# An antibody Fv against a Microbacterium NIPSNAP protein

The target was a NIPSNAP family protein from Microbacterium, or possibly one domain of it. Its site was a mostly helical surface that mixed nonpolar side chains with acidic and basic ones.

Target sequence: MITVHLRYEIDPEQLDAFTEYGREWIRLVTKLGGTHHGYFLPSEGDSDEAFALFTFPSLAEYEAYRSASMVDPECLAAFELARRTRCIRRYERRFLTPLFS

Starting Fv: VH: DVQLQESGPSLVKPSQTLSLTCSVTGDSITNYISSWIRKFPGNRLEYMGFVAFEGVTFYNPSLKSRISITRDTSKNQYYLDLNSVTTEDTATYYCANGLLEYWGQGTLVTVSA VL: DIVLTQSPATLSVTPGNSVSLSCRASQSVYTNLHWYQQKSHESPRLLIKYASKLESGIPSRFSGSGSGTDFTLSINSVETEDFGMYFCQQLKSLPFTFGGGTKLEIK

Computed backbone of the complex, before any changes:
């Protein structure tokens, strides 16, 4: 199993757009074979940092998910939302071994 | 803030290629999925297809090999080509973004001998 | 293709009264459904995104509800500028599809 950790630098003025983006990806990761653990939005402290975590059974299945997302209409719509609103300034992706118990 | 406007011929003969241009102002088309939609007489709307990031395309199976959607980012324009038209292709053609939030004004194309 | 069936085809209303327009999908579209208004000689205008989210600049008398296969657009206290055609559109599966529309007209 492999867990993907995403750290986002976001535009605080576009938090509503980023929230919509996050809601879509919670569903879309599940649609494409993953388990989403949630988006974590700014609360106290830095206003421009957010996180997401999701898990796939393997790196191979993660890569299949990435390829499928580039042609999936709902995924493309989510990518357009982020590009058009500029809600995401940059992001970092890490691959981790999960320890759930 | 983004504006879209269709342009092209209003009359096309059967068997010819219908070619339309969508001109985009206010933002770069590289930030959007570039879609075409048409409305037939009688108010039926049909999603025709898109060109998206990295040049990925989708074409409605009802149009199959007759349709091509392309773009020129240096002109901030994208294009519809519909081959081998018949009178059944008479419609108002709209360009729009991928979420169909921003629409052009529409252009009526009549296919007639 | 996912078929969207709108009812009624025509709805006559006296300004000031409230109305509801129905859209039913042939299979679940979750909340991936938009509502549009189109007046004569105009392009479609987005009213409601994702079943219930009011688009910026749209009057609050418009609201949307539903999920899965059964969706409703509600207009509270209809105004004279509200007359025209209303379409639903699903974004769950390609090709995207539209309902046949409901004509809202003055009674």
């Amino acid at each position: 199993m492999i867990t993907v950790h995403l750290r986002y630098e976001i535009d605080p003025e576009q938090l509503d757009a980023f929230t919509e983006y996050g809601r879509e990806w919670i569903r879309l990761v599940t649609k494409l074979g993953g388990t989403h653990h949630g988006y974590f939005l700014p609360s106290e402290g830095d206003s421009d940092e957010a996180f997401a975590l999701f898990t796939f059974p393997s790196l191979a299945e993660y890569e299949a998910y990435r390829s499928a997302s580039m042609v999936d209409p709902e995924c493309l719509a989510a990518f357009e939302l982020a590009r058009r609103t500029r809600c995401i300034r940059r992001y970092e992706r890490r691959f981790l071994t999960p320890l759930f118990s | 803030d983004v504006q879209l406007q269709e342009s092209g011929p209003s009359l096309v003969k059967p068997s010819q290629t219908l070619s339309l241009t969508c001109s985009v102002t206010g933002d770069s088309i590289t930030n959007y999925i570039s879609s075409w939609i048409r409305k037939f007489p009688g108010n039926r709307l049909e999603y025709m297809g898109f060109v998206a990031f990295e040049g990925v395309t989708f074409y409605n199976p009802s149009l199959k090999s007759r349709i091509s959607i392309t773009r020129d980012t240096s002109k901030n324009q994208y294009y519809l080509d519909l081959n081998s038209v018949t009178t059944e292709d008479t419609a108002t053609y709209y360009c729009a973004n991928g979420l169909l939030e921003y629409w052009g004004q529409g252009t009526l194309v009549t296919v007639s001998a | 293709d996912i078929v969207l069936t709108q009812s009624p085809a025509t709805l006559s209303v006296t300004p000031g009264n409230s109305v509801s327009l129905s859209c039913r999908a042939s299979q679940s579209v979750y909340t991936n459904l938009h509502w549009y208004q189109q007046k004569s000689h105009e392009s479609p205008r987005l009213l409601i995104k994702y079943a219930s989210k009011l688009e910026s600049g749209i009057p609050s008398r418009f609201s949307g509800s539903g999920s899965g296969t059964d969706f409703t657009l509600s207009i509270n206290s209809v105004e004279t500028e509200d007359f025209g055609m209303y379409f639903c559109q699903q974004l769950k599966s390609l090709p995207f599809t539209f309902g046949g529309g409901t004509k809202l007209e003055i009674k």

Every structure and binding outcome here came from computational prediction, and none was tested in an assay. Residues are numbered sequentially along each chain, not by an antibody scheme, and those without a heavy-chain or light-chain label belong to the target.

In the starting model, the heavy-chain loops covered L76, A77, F79 and E80 and reached the basic cluster of R83, R84 and the loop residue R86. The light-chain CDR-L3 lay against P73. Each variant was made from, and compared with, the best design up to that point, called the baseline.

## The heavy-chain loops over L76

Heavy-chain A52G, in CDR-H2, was predicted to stabilize the complex. The alanine had only grazed L76, and the glycine made no lasting contact. Its neighbours gained, however: heavy-chain F50 reached V71, and heavy-chain E54 and V56 settled against M70. Heavy-chain N97 stopped packing against E80, and heavy-chain Y102 lost a hydrogen bond to R84. Removing the methyl group may have given the loop the room or flexibility to cover more nonpolar surface. This variant became the baseline.

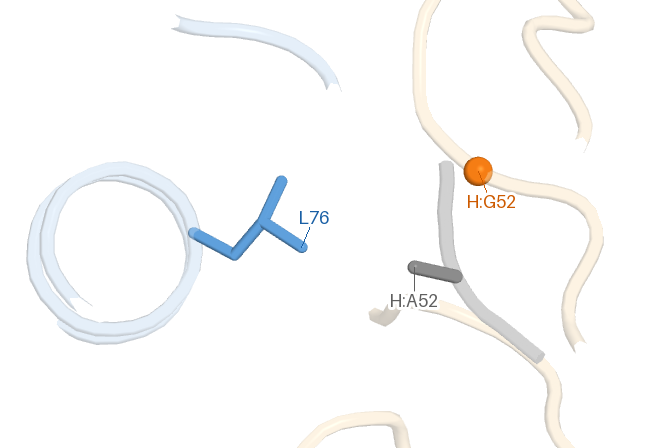
Heavy-chain A52G beside L76, with the old side chain in gray, the new one in orange and target residues in blue. Dashes in these pictures mark polar contacts in a single prediction; only those that persist from model to model count as bonds in the text.

Heavy-chain L99W, in CDR-H3, ranked far lower and was dropped. The leucine had rested on A77, whereas the tryptophan spread over L76, A77 and E80. That local gain came with losses across the interface: the salt bridge from heavy-chain D27 to R86, and the packing of heavy-chain I33 against E80 and heavy-chain E54 against M70. The bulky indole probably kept the other loops from seating properly.

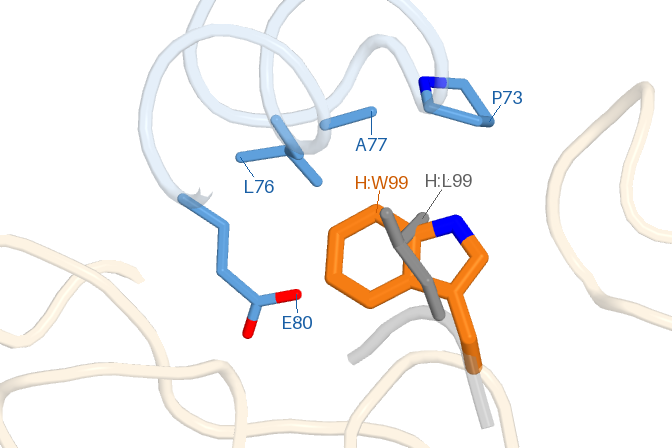
Heavy-chain L99W with P73, L76, A77 and E80.

## CDR-L3 and CDR-H1 along the helix

Light-chain S93P and F96M, made together in CDR-L3, scored below the baseline and were not kept. The proline gave up the serine's faint contact with P73, while the methionine still touched P73 as the phenylalanine had. Heavy-chain Y32 gained contact with E80, and light-chain K92 met D72 but also came near the like charge of K31. A stiffer loop, the loss of an aromatic ring or that repulsion could each have contributed.

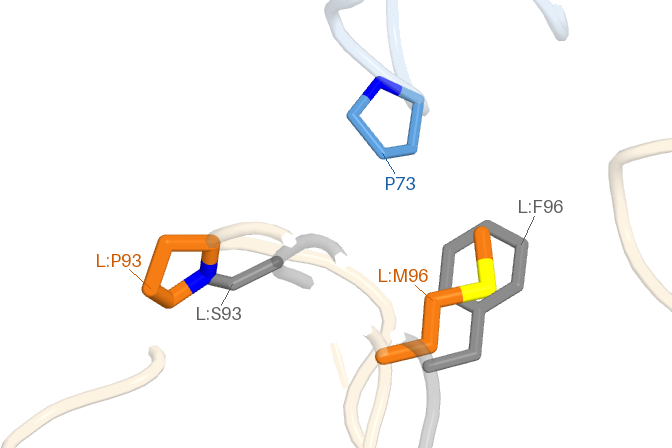
Light-chain S93P and F96M near P73.

Heavy-chain Y32F, in CDR-H1, was predicted to impair binding and was discarded. The tyrosine had lain against R84, but the phenylalanine only brushed E80, and heavy-chain N31 lost its contact with R83. Since only a hydroxyl was removed, that group likely helped position the ring among these charged side chains.

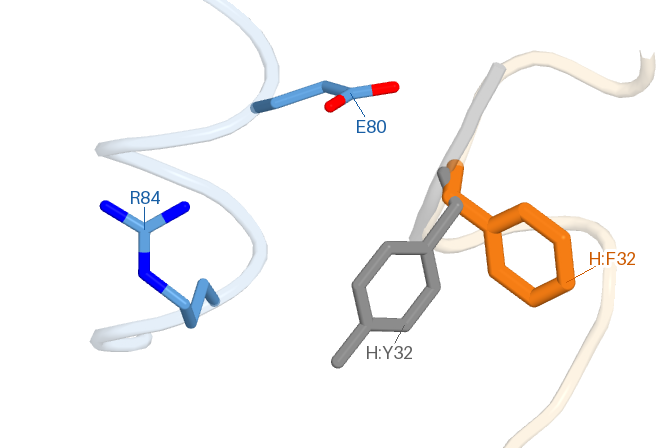
Heavy-chain Y32F with E80 and R84.

Light-chain F96V ranked lower, leaving the baseline unchanged. The short valine no longer reached P73, and heavy-chain I33 stopped packing against E80. Aromatic rings often stack well on proline. Such a preference would fit both this result and the earlier one with methionine, although only the valine was tested alone.

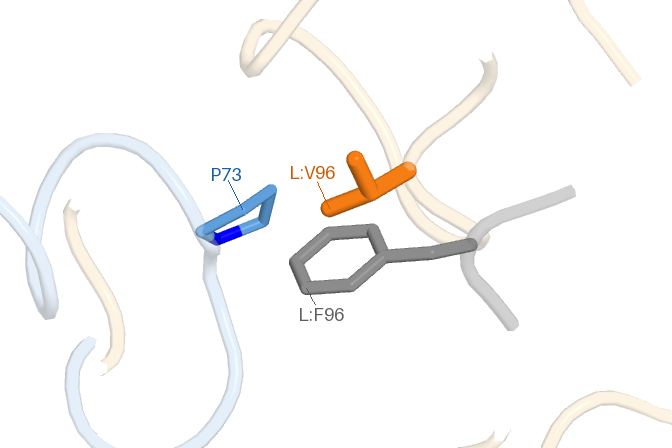
Light-chain F96V opposite P73.

Heavy-chain I33V, combined with light-chain Y30S in CDR-L1, scored above the baseline and replaced it. The valine kept the isoleucine's contact with L76 and its backbone hydrogen bond to E80, giving up only the packing against E80. Heavy-chain F53 now reached L76 as well, perhaps because the smaller side chain left it room. Light-chain position 30 had no steady contact before or after, but the gain could not be assigned to either substitution alone.

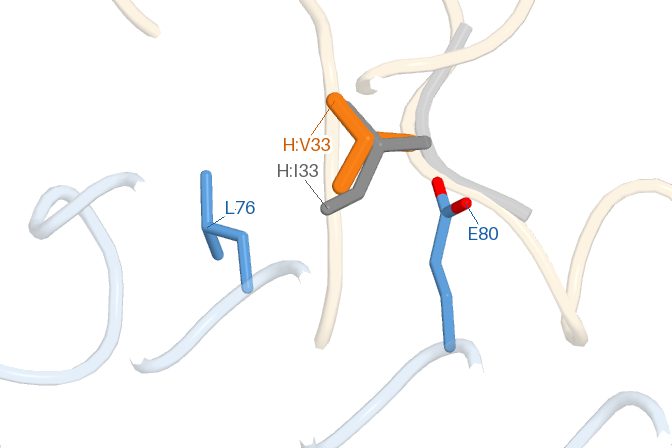
Heavy-chain I33V with L76 and E80.

## Heavy-chain CDR-H1 and CDR-H2 around the arginines

Heavy-chain T30E, in CDR-H1, ranked level with the baseline and was not adopted. The threonine's backbone hydrogen bond to R83 gave way to a glancing contact. Glutamate can pair with arginine, but no salt bridge formed here, and the lost hydrogen bond appeared to cost little.

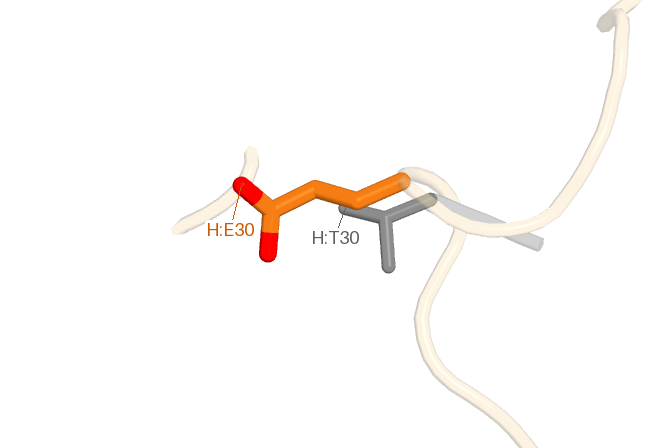
Heavy-chain T30E, with no target residue close enough to be drawn.

Heavy-chain F58Y, in CDR-H2, left predicted binding essentially unchanged, so the phenylalanine stayed. Neither ring made steady contact with the target, and the added hydroxyl presumably had nothing there to pair with.

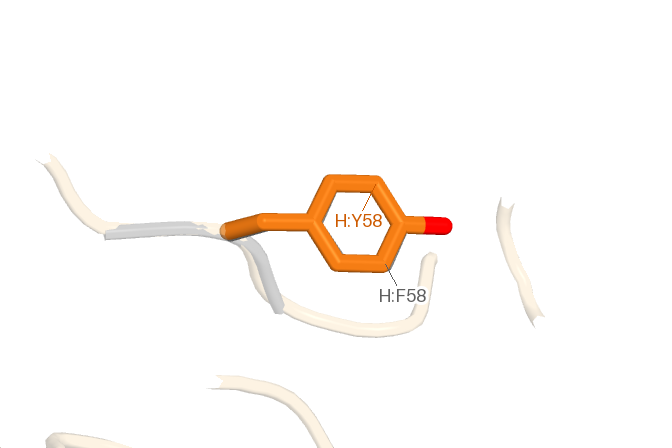
Heavy-chain F58Y, shown without target residues because none lay near enough.

Heavy-chain D27F, in CDR-H1, was predicted to destabilize the complex severely and was rejected. The aspartate's salt bridge to R86 disappeared, the phenylalanine leaned on R83, and the Fv shifted on the target. Heavy-chain T30 and V33 lost their backbone hydrogen bonds to R83 and E80, and heavy-chain Y32 left R84. New contacts from heavy-chain F53 to M70 and heavy-chain L99 to L76 did not compensate. The charge pair had apparently anchored this end of the interface.

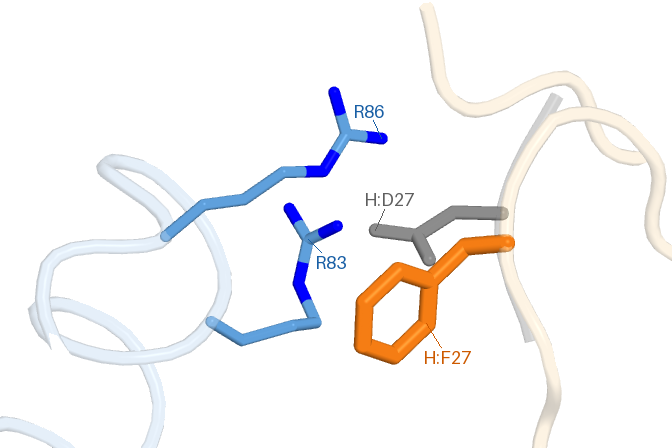
Heavy-chain D27F with R83 and R86, the old binder laid onto the new pose.

Heavy-chain E54R, in CDR-H2, scored about the same as the baseline and was not carried forward. The glutamate had formed a salt bridge with R66, so the arginine put two positive charges close together. Both side chains nevertheless packed against M70. That shared contact may have mattered more than the charge, as solvent-exposed ion pairs often contribute little.

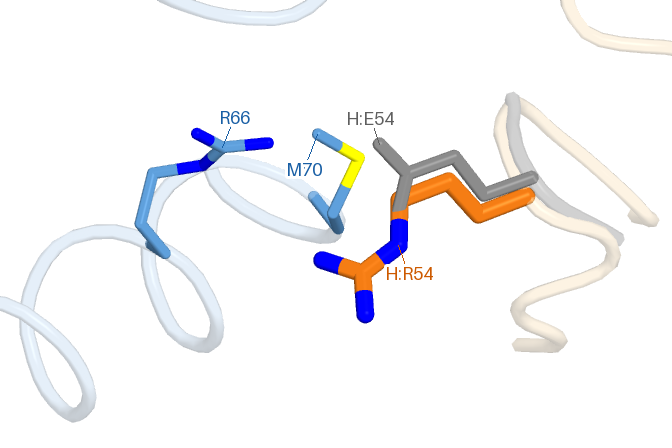
Heavy-chain E54R with R66 and M70.

Heavy-chain F53L in CDR-H2, together with heavy-chain Y102G in CDR-H3, made no clear difference to the ranking, and the baseline stood. The phenylalanine had spanned L76, F79, E80 and R83; the leucine kept F79 and R83 and traded the others for M70. The glycine removed a marginal contact with R84. Heavy-chain T30 also lost its hydrogen bond to R83, and heavy-chain Y32 its contact with R84. Another nonpolar side chain seemed tolerable at heavy-chain position 53, though the two substitutions could have offset each other.

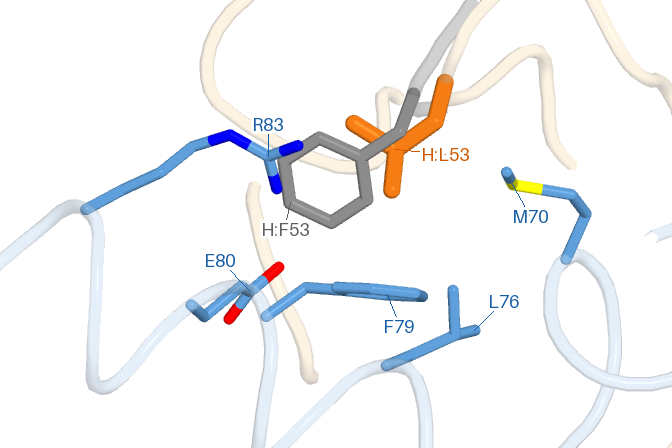
Heavy-chain F53L among M70, L76, F79, E80 and R83.

## The loops around E80 and P73

Heavy-chain S34N, in CDR-H1, was predicted to improve binding and became the baseline. Neither serine nor asparagine made steady contact with the target. Elsewhere, heavy-chain L99 extended its packing to L76, and heavy-chain E101 no longer sat near the like charge of E80. The asparagine may have acted indirectly, adjusting CDR-H3 toward better packing and less repulsion.

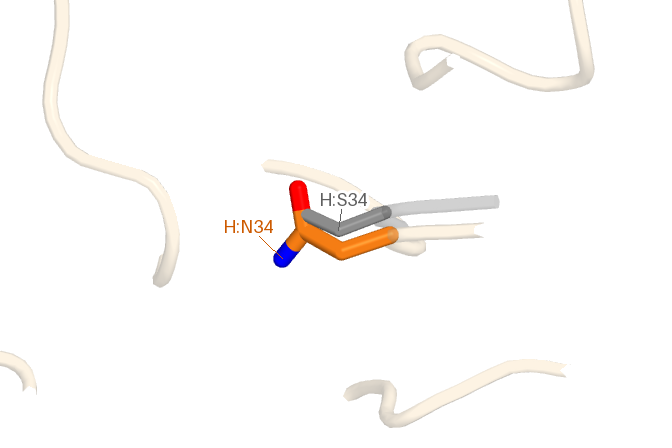
Heavy-chain S34N, with no target residue within drawing range.

Light-chain V29I in CDR-L1 and K92E in CDR-L3 together ranked lower and were set aside. Light-chain position 29 stayed clear of the target. The lysine had grazed P73 and E74, while the glutamate grazed only P73. Heavy-chain N97 and G98 gained hydrogen bonds to E80, but heavy-chain L99 lost L76. That lost packing, or an acid placed near E74, might explain the decline, though neither substitution was tested alone.

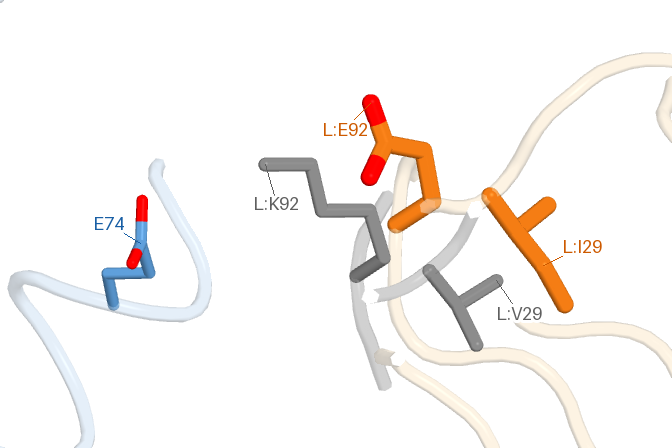
Light-chain K92E and V29I, with E74 drawn.

Heavy-chain Y32E was predicted to destabilize the complex and was not retained. In this baseline the tyrosine touched E80 and R84 only lightly. The glutamate packed against R83 and formed a salt bridge with it, and heavy-chain D27 also paired with R83. However, heavy-chain T30 and V33 lost their backbone hydrogen bonds, and heavy-chain N31 left R83. Taken with heavy-chain Y32F, this suggested that the tyrosine's ring and hydroxyl together supported the fit of CDR-H1.

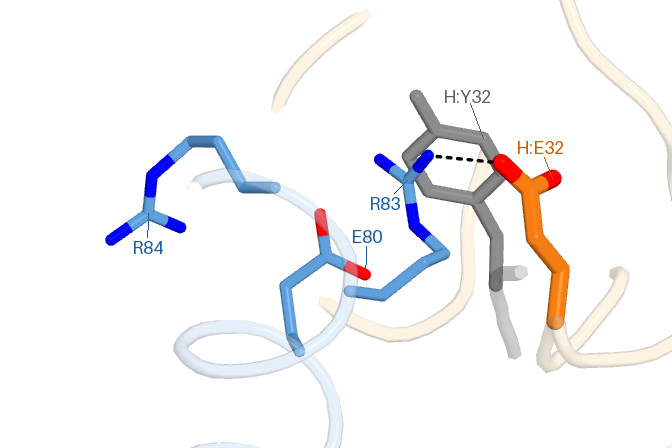
Heavy-chain Y32E with E80, R83 and R84.

Heavy-chain F53Y, paired with light-chain L94G in CDR-L3, scored far below the baseline and was dropped. The tyrosine kept L76 and F79 and gained M70, but lost E80 and R83. The glycine abolished the leucine's contact with V71. Heavy-chain Y32 picked up R83 and heavy-chain L99 reached E80, yet the R86 salt bridge and both CDR-H1 backbone hydrogen bonds vanished, and heavy-chain E101 again approached E80. A hydroxyl on a largely nonpolar patch, a gap over V71, or both may have unsettled the interface.

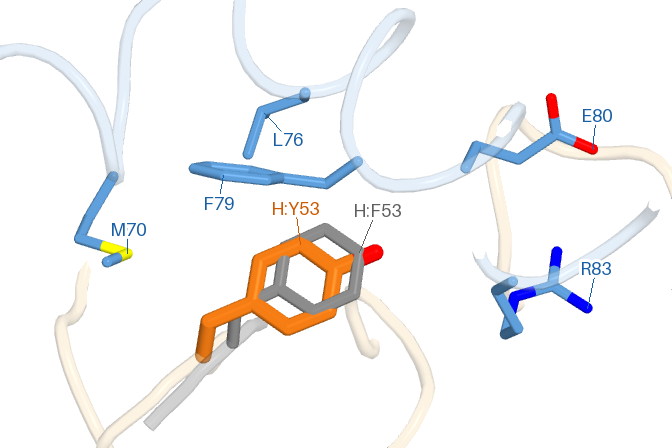
Heavy-chain F53Y among M70, L76, F79, E80 and R83.

## What the target wants from a binder

The best design carried heavy-chain I33V, S34N and A52G with light-chain Y30S. It ranked far higher than the starting Fv, and its interface was predicted with confidence.

Final Fv: VH: DVQLQESGPSLVKPSQTLSLTCSVTGDSITNYVNSWIRKFPGNRLEYMGFVGFEGVTFYNPSLKSRISITRDTSKNQYYLDLNSVTTEDTATYYCANGLLEYWGQGTLVTVSA VL: DIVLTQSPATLSVTPGNSVSLSCRASQSVSTNLHWYQQKSHESPRLLIKYASKLESGIPSRFSGSGSGTDFTLSINSVETEDFGMYFCQQLKSLPFTFGGGTKLEIK

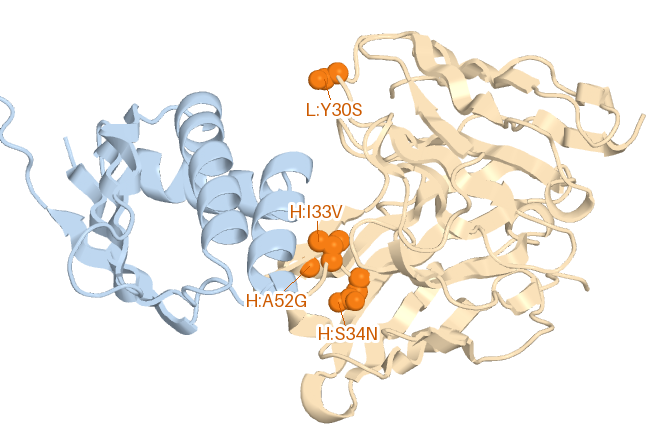
The final complex, with the target in pale blue, the binder in pale orange and the side chains that differ from the start as orange spheres.

The predictions favored close nonpolar cover along the helix. Heavy-chain V33, F50, F53 and L99 surrounded L76, with heavy-chain F53 extending to F79 and heavy-chain L99 to A77. Heavy-chain E54 and V56 covered M70, heavy-chain F50 and light-chain L94 covered V71, and the ring of light-chain F96 met P73. Glycine at heavy-chain position 52 and asparagine at heavy-chain position 34 appeared to help by letting other residues fit.

At the basic end, the models favored an acid at heavy-chain position 27 and tyrosine at heavy-chain position 32. The salt bridge to R86 was lost in all three of the steepest declines, and every variant that lost the backbone hydrogen bond from heavy-chain position 33 to E80 ranked lower. Heavy-chain E101 paired with R84, although light-chain K49 left a like charge near that arginine. The charge facing R66 and the hydrogen bond from heavy-chain T30 to R83 seemed less important.

The predictions argued against a bulky ring at heavy-chain position 99, a short side chain at light-chain position 96, and the combination of heavy-chain F53Y with light-chain L94G. They also disfavored new contacts gained at the expense of CDR-H1's hold on E80 and R86.